# Shaping a minibinder for a Campylobacter DUF4406 protein

The starting design is a helical minibinder of 84 residues that lays its second and third helices against a DUF4406 domain-containing protein from Campylobacter. Nothing here is measured: every structure and outcome is a computed prediction.

Target: MRIYIASPYEAMLKKGFSLDEVINEAKKGIKKAKNRFSGDDYIFFSPVIEFGKEHKDMPRDEVMNLCFKELSMCNIIYIPNLIQSKNSDGIKAEMEYAKNNSIKIISEI

Starting design: MTEEEQKAQDKKILKELEKLHKKAEKKFEKGELTDEDFKEWYKAAYDLHSRASEEAQKIINEFVDLIDEEEKKYLAEKKKREGQ

Co-folded model of the target and the binder:
């Protein structure tokens, strides 16, 4: 079962956090997911960890399209209550996409 | 870290959060807020959140929600004052 781990990116950068701090927050999201979804059958995907450094200069619309492509291949979107999750427009967009595409939403926000 | 060690650390974290909250409330009352004030508060909350258990993180996030709401007011007032 493939789980998409939502975490804040632009919301943290706008608040003066470094890219490293954003990635560390995403790593906390992975840790929370591993605690919640215990067992051998889970594959976790973090768009911030996978795309955040490699695509930092890519237009936001293009990064979001990559995120939606990955999310479309997931069974669940998990939204841990991270420091800026409630204020993330990216997470809101991911939740709306999941709702419209019948992807299960497990949210702590 | 053991559960007992985390509980002791959370107690210290929440005590630090209370000090941060009181300092922020004093600045809100004075009305002399700056961009740097908000950055300082977000960074302090981030550092506490990084060391906290999930239960303490919920409390820290309540403080962050308060700061976010005050930042919205601050940015709106700043924009209005600048004629935008």

On binder helix 2, Tyr42, Lys43 and Tyr46 gather around the target's Phe17, while His49 rests against its Leu82 and Ile83. Helix 3 adds Val64, also against Ile83, and a row of acidic side chains that pair with target Lys15, Lys32 and Lys86. Each round mutates the best design so far, called the reference.

## Round 1: His49Tyr

The His49Tyr variant's predicted engagement with the target fades. Histidine sits against target Leu82 and Ile83, and the larger tyrosine ring may fit poorly in this setting. The variant cannot be placed reliably on the target, so that remains a guess.

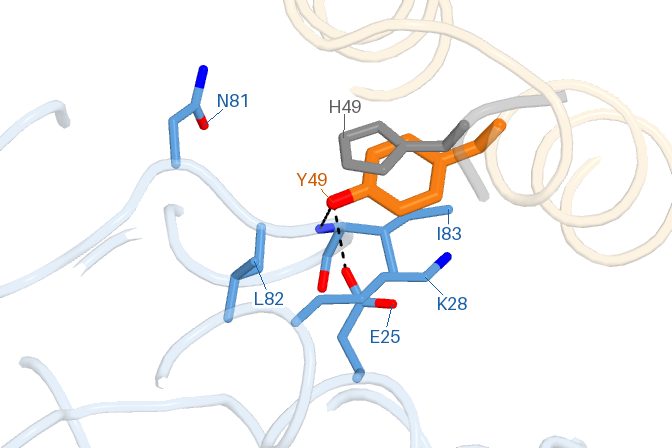
His49Tyr near target Lys28, Leu82 and Ile83, with the old side chain gray, the new one orange and target residues blue. Each close-up shows one of several predicted models, with close polar atoms joined by dashes; the text follows the consensus of the predictions, so the two can differ.

## Round 2: His49Arg

Carrying His49Arg, the binder is predicted to bind far worse than the reference. Again no dependable pose emerges. A long, positive side chain could be repelled by the target's nearby Lys28. Histidine stays.

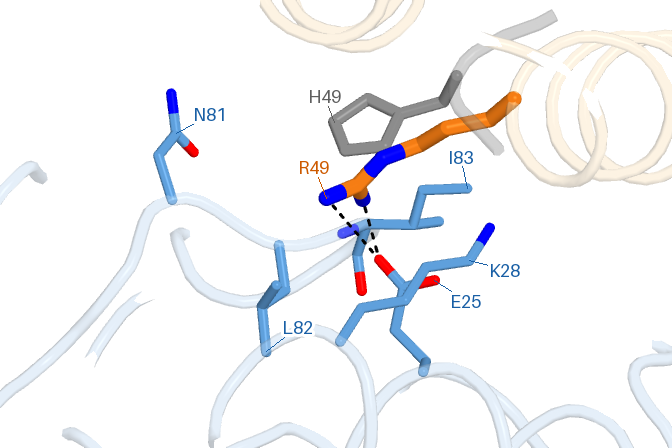
His49Arg beside target Glu25, Lys28 and Ile83.

## Round 3: Ala45Leu, Ser50Ala and Glu54Ala

Together, these mutations are expected to impair binding. The alanines remove the groups that hydrogen-bond to target Lys28 and form a salt bridge with Lys32, while leucine adds bulk where Ala45 only grazes target Ile83. The resulting pose is uncertain, and no single mutation can be blamed.

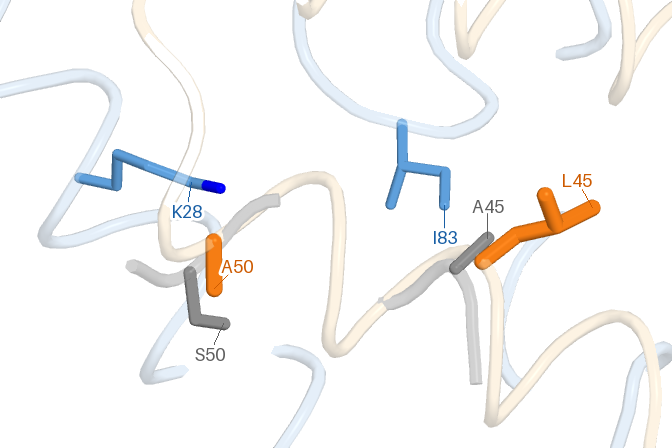
Ser50Ala and Ala45Leu with target Lys28 and Ile83.

## Round 4: Asn61His

The computed effect of Asn61His on binding is roughly neutral. This helix 3 position trades a hydrogen bond to target Asn81 for packing against Ile83, and binder Tyr42 and Gln57 lose their hydrogen bonds to target Lys15 and Lys32. The new packing may offset those losses. The starting design remains the reference.

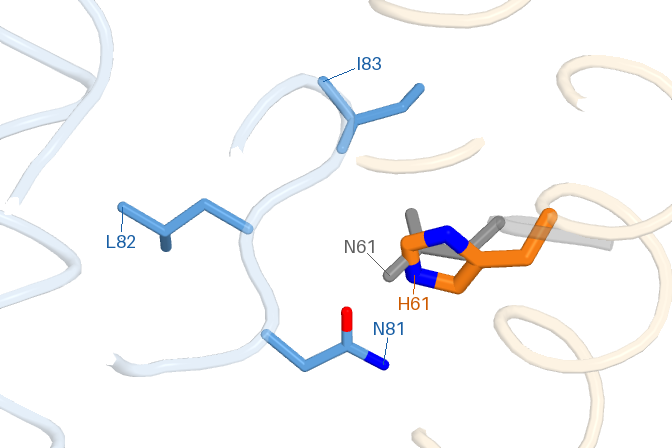
Asn61His alongside target Asn81, Leu82 and Ile83.

## Round 5: Ser50Asn

Ser50Asn makes a better predicted binder. Serine on helix 2 hydrogen-bonds to target Lys28; asparagine keeps that bond and also reaches Asn24. Its longer side chain ends in an amide with both a donor and an acceptor, which plausibly suits this polar patch. Nearby, binder Tyr46 and His49 gain hydrogen bonds to Asn24 and Lys28 respectively. This becomes the reference.

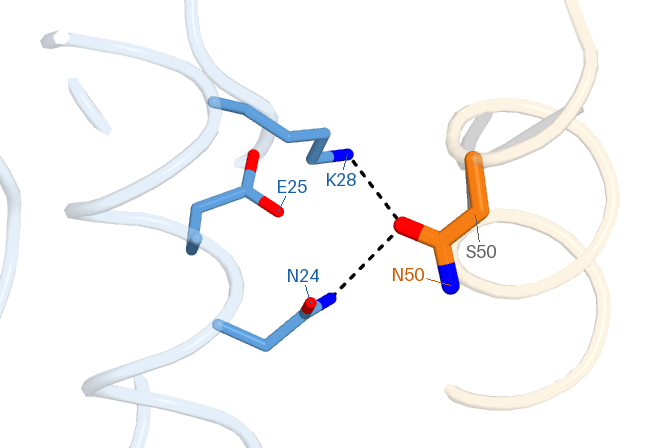
Ser50Asn facing target Asn24, Glu25 and Lys28.

## Round 6: His49Tyr

With Asn50 present, the His49Tyr variant's modelled engagement holds about steady. Tyrosine gives up histidine's hydrogen bond to target Lys28, keeps contact with Ile83, and bonds to Glu25 and the Ile83 backbone. Binder Tyr46 switches its bond from target Asn24 to Glu25, while Asn50 and Gln57 lose bonds to target Asn24 and Lys32.

Gains and losses appear to cancel, and His49 stays. The contrast with round 1 suggests that a mutation's effect depends on its neighbours.

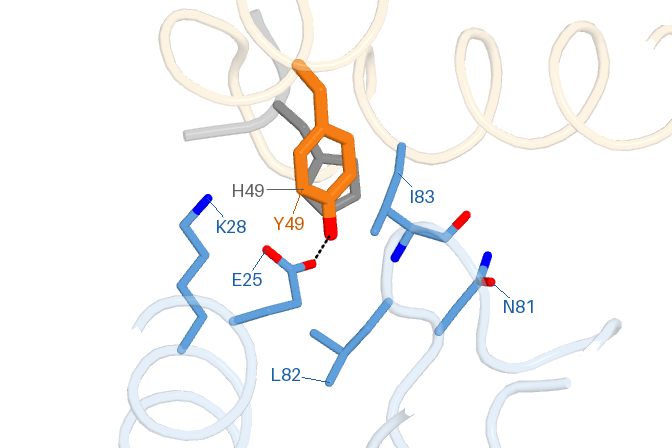
His49Tyr among target Glu25, Lys28 and Ile83.

## Round 7: Asn50Glu

With Asn50Glu, predicted binding falls below the reference. Glutamate keeps a hydrogen bond to target Asn24 and forms a salt bridge with Lys28, but it also brings negative charge close to Glu25. That repulsion may outweigh the new pairing, and the neutral amide is retained.

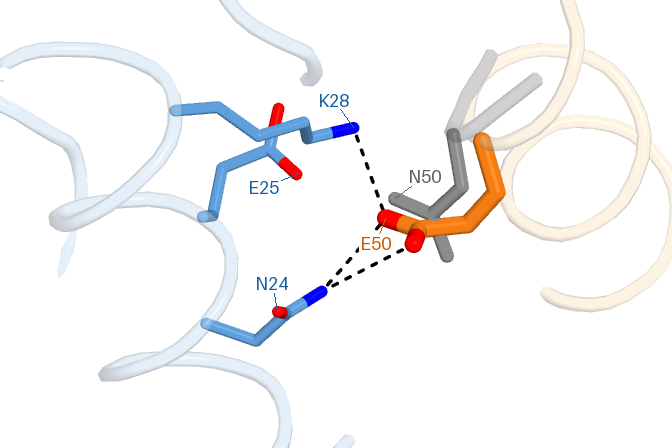
Asn50Glu with target Asn24, Glu25 and Lys28.

## Round 8: Tyr46Phe

Tyr46Phe is a predicted setback for binding. The ring still lies against target Met12, Phe17 and Glu21, and adds Glu25 and Ile83. Without the hydroxyl, however, its hydrogen bond to Asn24 disappears, and binder Asn61 also loses its bond to target Asn81. Broader packing seems not to repay these polar losses, so tyrosine stays.

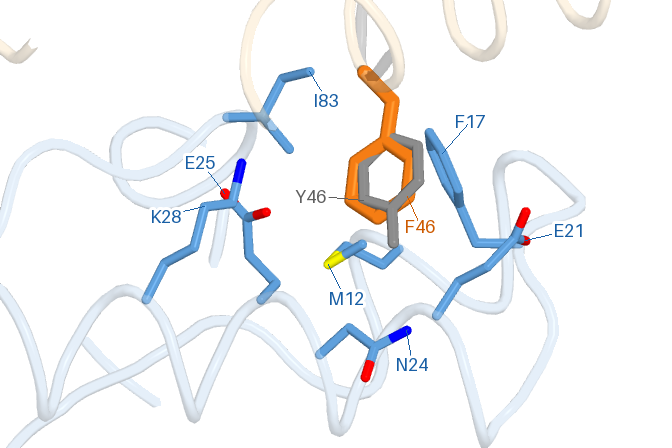
Tyr46Phe amid target Met12, Phe17, Glu21 and Asn24.

## Round 9: Lys39Gln

Lys39Gln comes out about neutral for computed binding. Both side chains merely brush target Lys15 from helix 2, so there is apparently little to gain or lose in this swap. The reference keeps lysine.

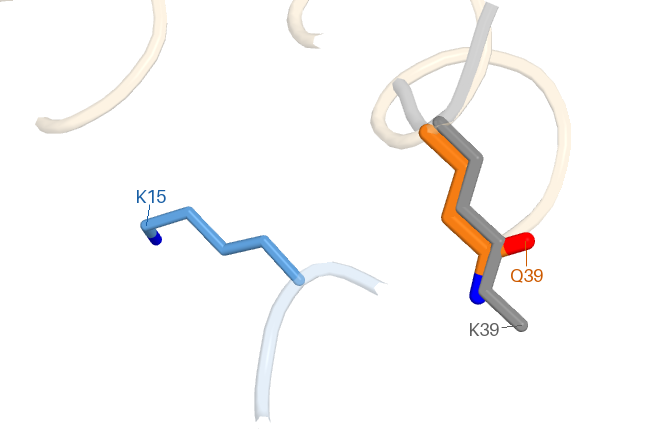
Lys39Gln next to target Lys15.

## Round 10: His49Glu

His49Glu gives a better binder in the prediction. The hydrogen bond to target Lys28 becomes a salt bridge, and contact with Ile83 survives. Elsewhere, binder Lys39 settles against target Lys15, while Tyr42 and Asn61 lose hydrogen bonds to target Lys15 and Asn81.

Attraction to Lys28 would fit both this result and arginine's poor showing. Yet glutamate sits near target Glu25 here, as it does at position 50, so the contacts alone do not explain why the two sites differ. Glu49 joins the reference.

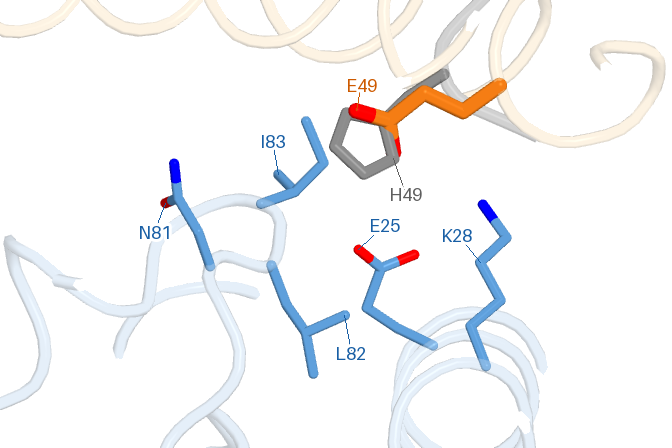
His49Glu near target Glu25, Lys28 and Ile83.

## Round 11: Glu71Gln

The Glu71Gln variant's engagement is expected to weaken. On helix 3, the salt bridge to target Lys15 gives way to a hydrogen bond and packing. Other contacts shift too: binder Asp68 moves its bond from target Asn87 to Gln84, and Glu49 leaves target Ile83. Losing the charge opposite Lys15 is the likeliest cost, and the mutation is dropped.

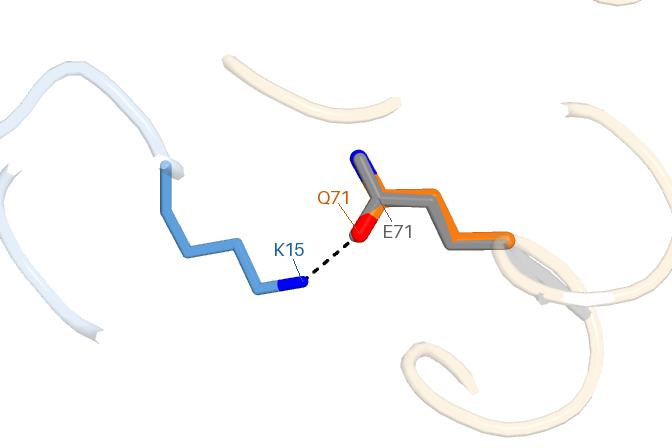
Glu71Gln and target Lys15, with the old binder laid onto the new pose.

## Round 12: Lys43Arg, Tyr46Ile and Val64Trp

Carrying all three mutations, the binder is severely impaired in predicted binding. In the reference, Lys43 pairs with target Glu21, Tyr46 covers target Phe17, Glu21 and Glu25, and Val64 meets target Ile83. Isoleucine lacks tyrosine's ring and hydroxyl, and tryptophan may be too bulky for valine's place. With no trustworthy pose and simultaneous changes, the cause stays open. None is kept.

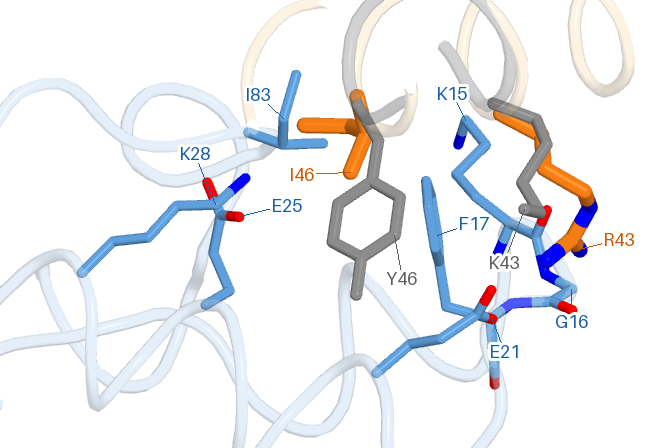
Tyr46Ile and Lys43Arg near target Phe17, Glu21 and Glu25, with the variant laid onto the earlier design's pose.

## Round 13: Glu71Asp

Glu71Asp is a predicted improvement in binding. Both acids form a salt bridge with target Lys15, so the contacts do not reveal why. Aspartate is one methylene shorter and may give up less flexibility on pairing. Asp71 is carried forward.

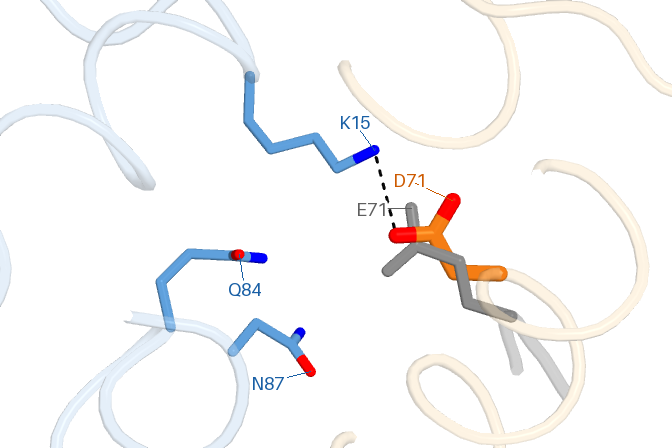
Glu71Asp with target Lys15, Gln84 and Asn87.

## Round 14: Glu54Ser

The modelled effect of Glu54Ser on binding is close to neutral. Although Glu54 pairs with target Lys32 in the starting design, it now only skims Asn35, and serine makes no lasting contact. The position seems peripheral, and the reference stands.

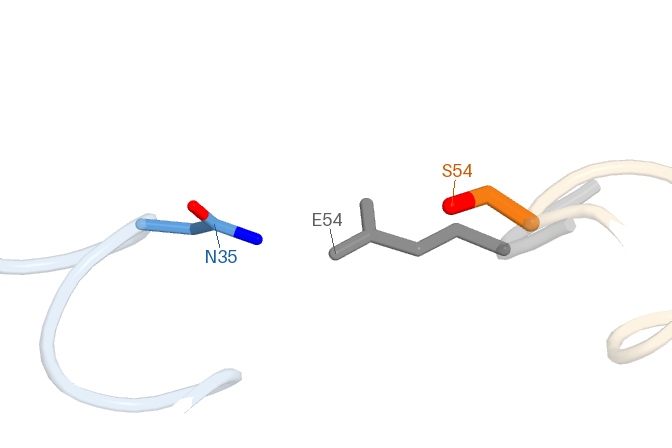
Glu54Ser beside target Asn35.

## Round 15: His21Arg, Lys58Glu and Asp68Asn

This trio yields a better predicted binder. Neither binder position 21, on helix 1, nor 58, on helix 3, holds a steady target contact before or after. Asn68 preserves aspartate's hydrogen bond to target Asn87. The contacts leave the gain unexplained and no mutation can take individual credit, but all three enter the reference.

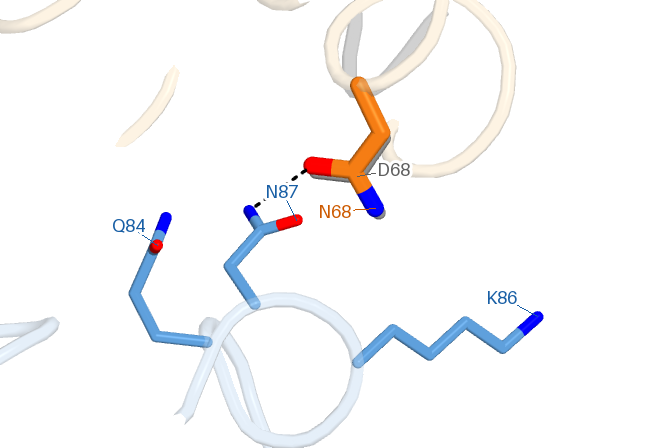
Asp68Asn facing target Gln84, Lys86 and Asn87.

## Round 16: Asp71Glu

The Asp71Glu variant's computed engagement declines. The salt bridge to target Lys15 persists, but binder Lys39, Tyr42 and Tyr46 lose packing against target Lys15, Gln84 and Glu25 respectively. Gains elsewhere, including a restored bridge from Glu49 to target Lys28, apparently fail to compensate. The longer acid may shift how the binder sits. In agreement with round 13, Asp71 stays.

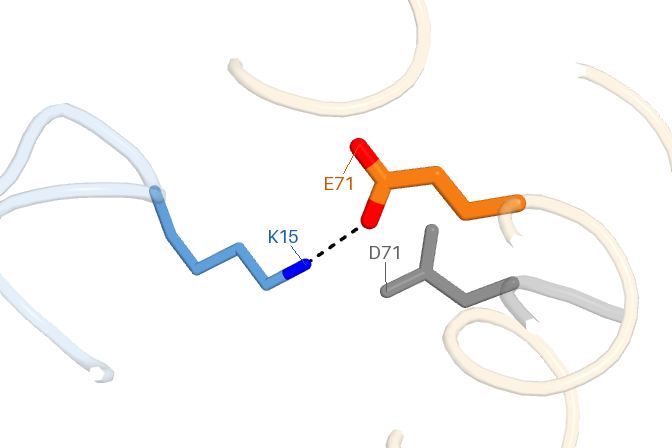
Asp71Glu opposite target Lys15.

## What this target wants

The best design comes from round 15 and is predicted to bind far better than the start. It carries His21Arg, His49Glu, Ser50Asn, Lys58Glu, Asp68Asn and Glu71Asp.

Final design: MTEEEQKAQDKKILKELEKLRKKAEKKFEKGELTDEDFKEWYKAAYDLENRASEEAQEIINEFVDLINEEDKKYLAEKKKREGQ

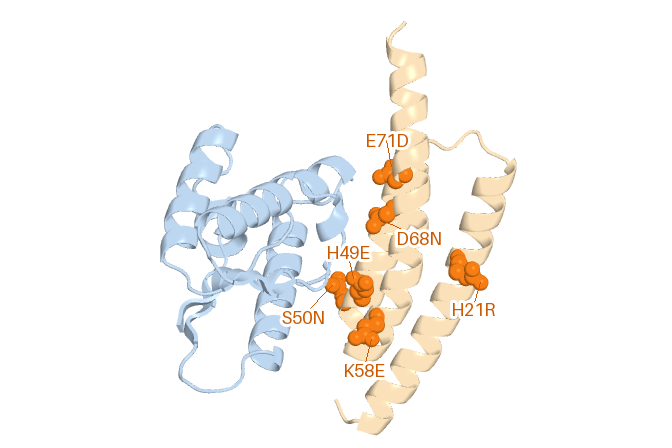
The final complex, with the target pale blue, the binder pale orange and side chains that differ from the start as orange spheres.

On binder helix 2, the predictions favor tyrosine at 46, whose ring covers target Met12 and Phe17 while its hydroxyl reaches Asn24. Binder Tyr42 and Lys43 complete that patch. Position 50 does best with a neutral amide linking target Asn24 and Lys28. Position 49 does best with glutamate, although its bridge to Lys28 is absent from the final model.

On helix 3, the clearest preference is a short acid at 71, opposite target Lys15. Binder Val64, Asp65 and Asn68 meet target Ile83, Lys86 and Asn87 with hydrophobic, acidic and hydrogen-bonding side chains respectively, though none is tested alone. Positions 39 and 54 tolerate the single polar swaps tried.

The predictions argue against arginine at 49, glutamate at 50, removing the hydroxyl at 46, and a longer or uncharged side chain at 71. Overall, they favor aromatic packing backed by hydrogen bonds, with acids of the appropriate position and length facing the target's lysines.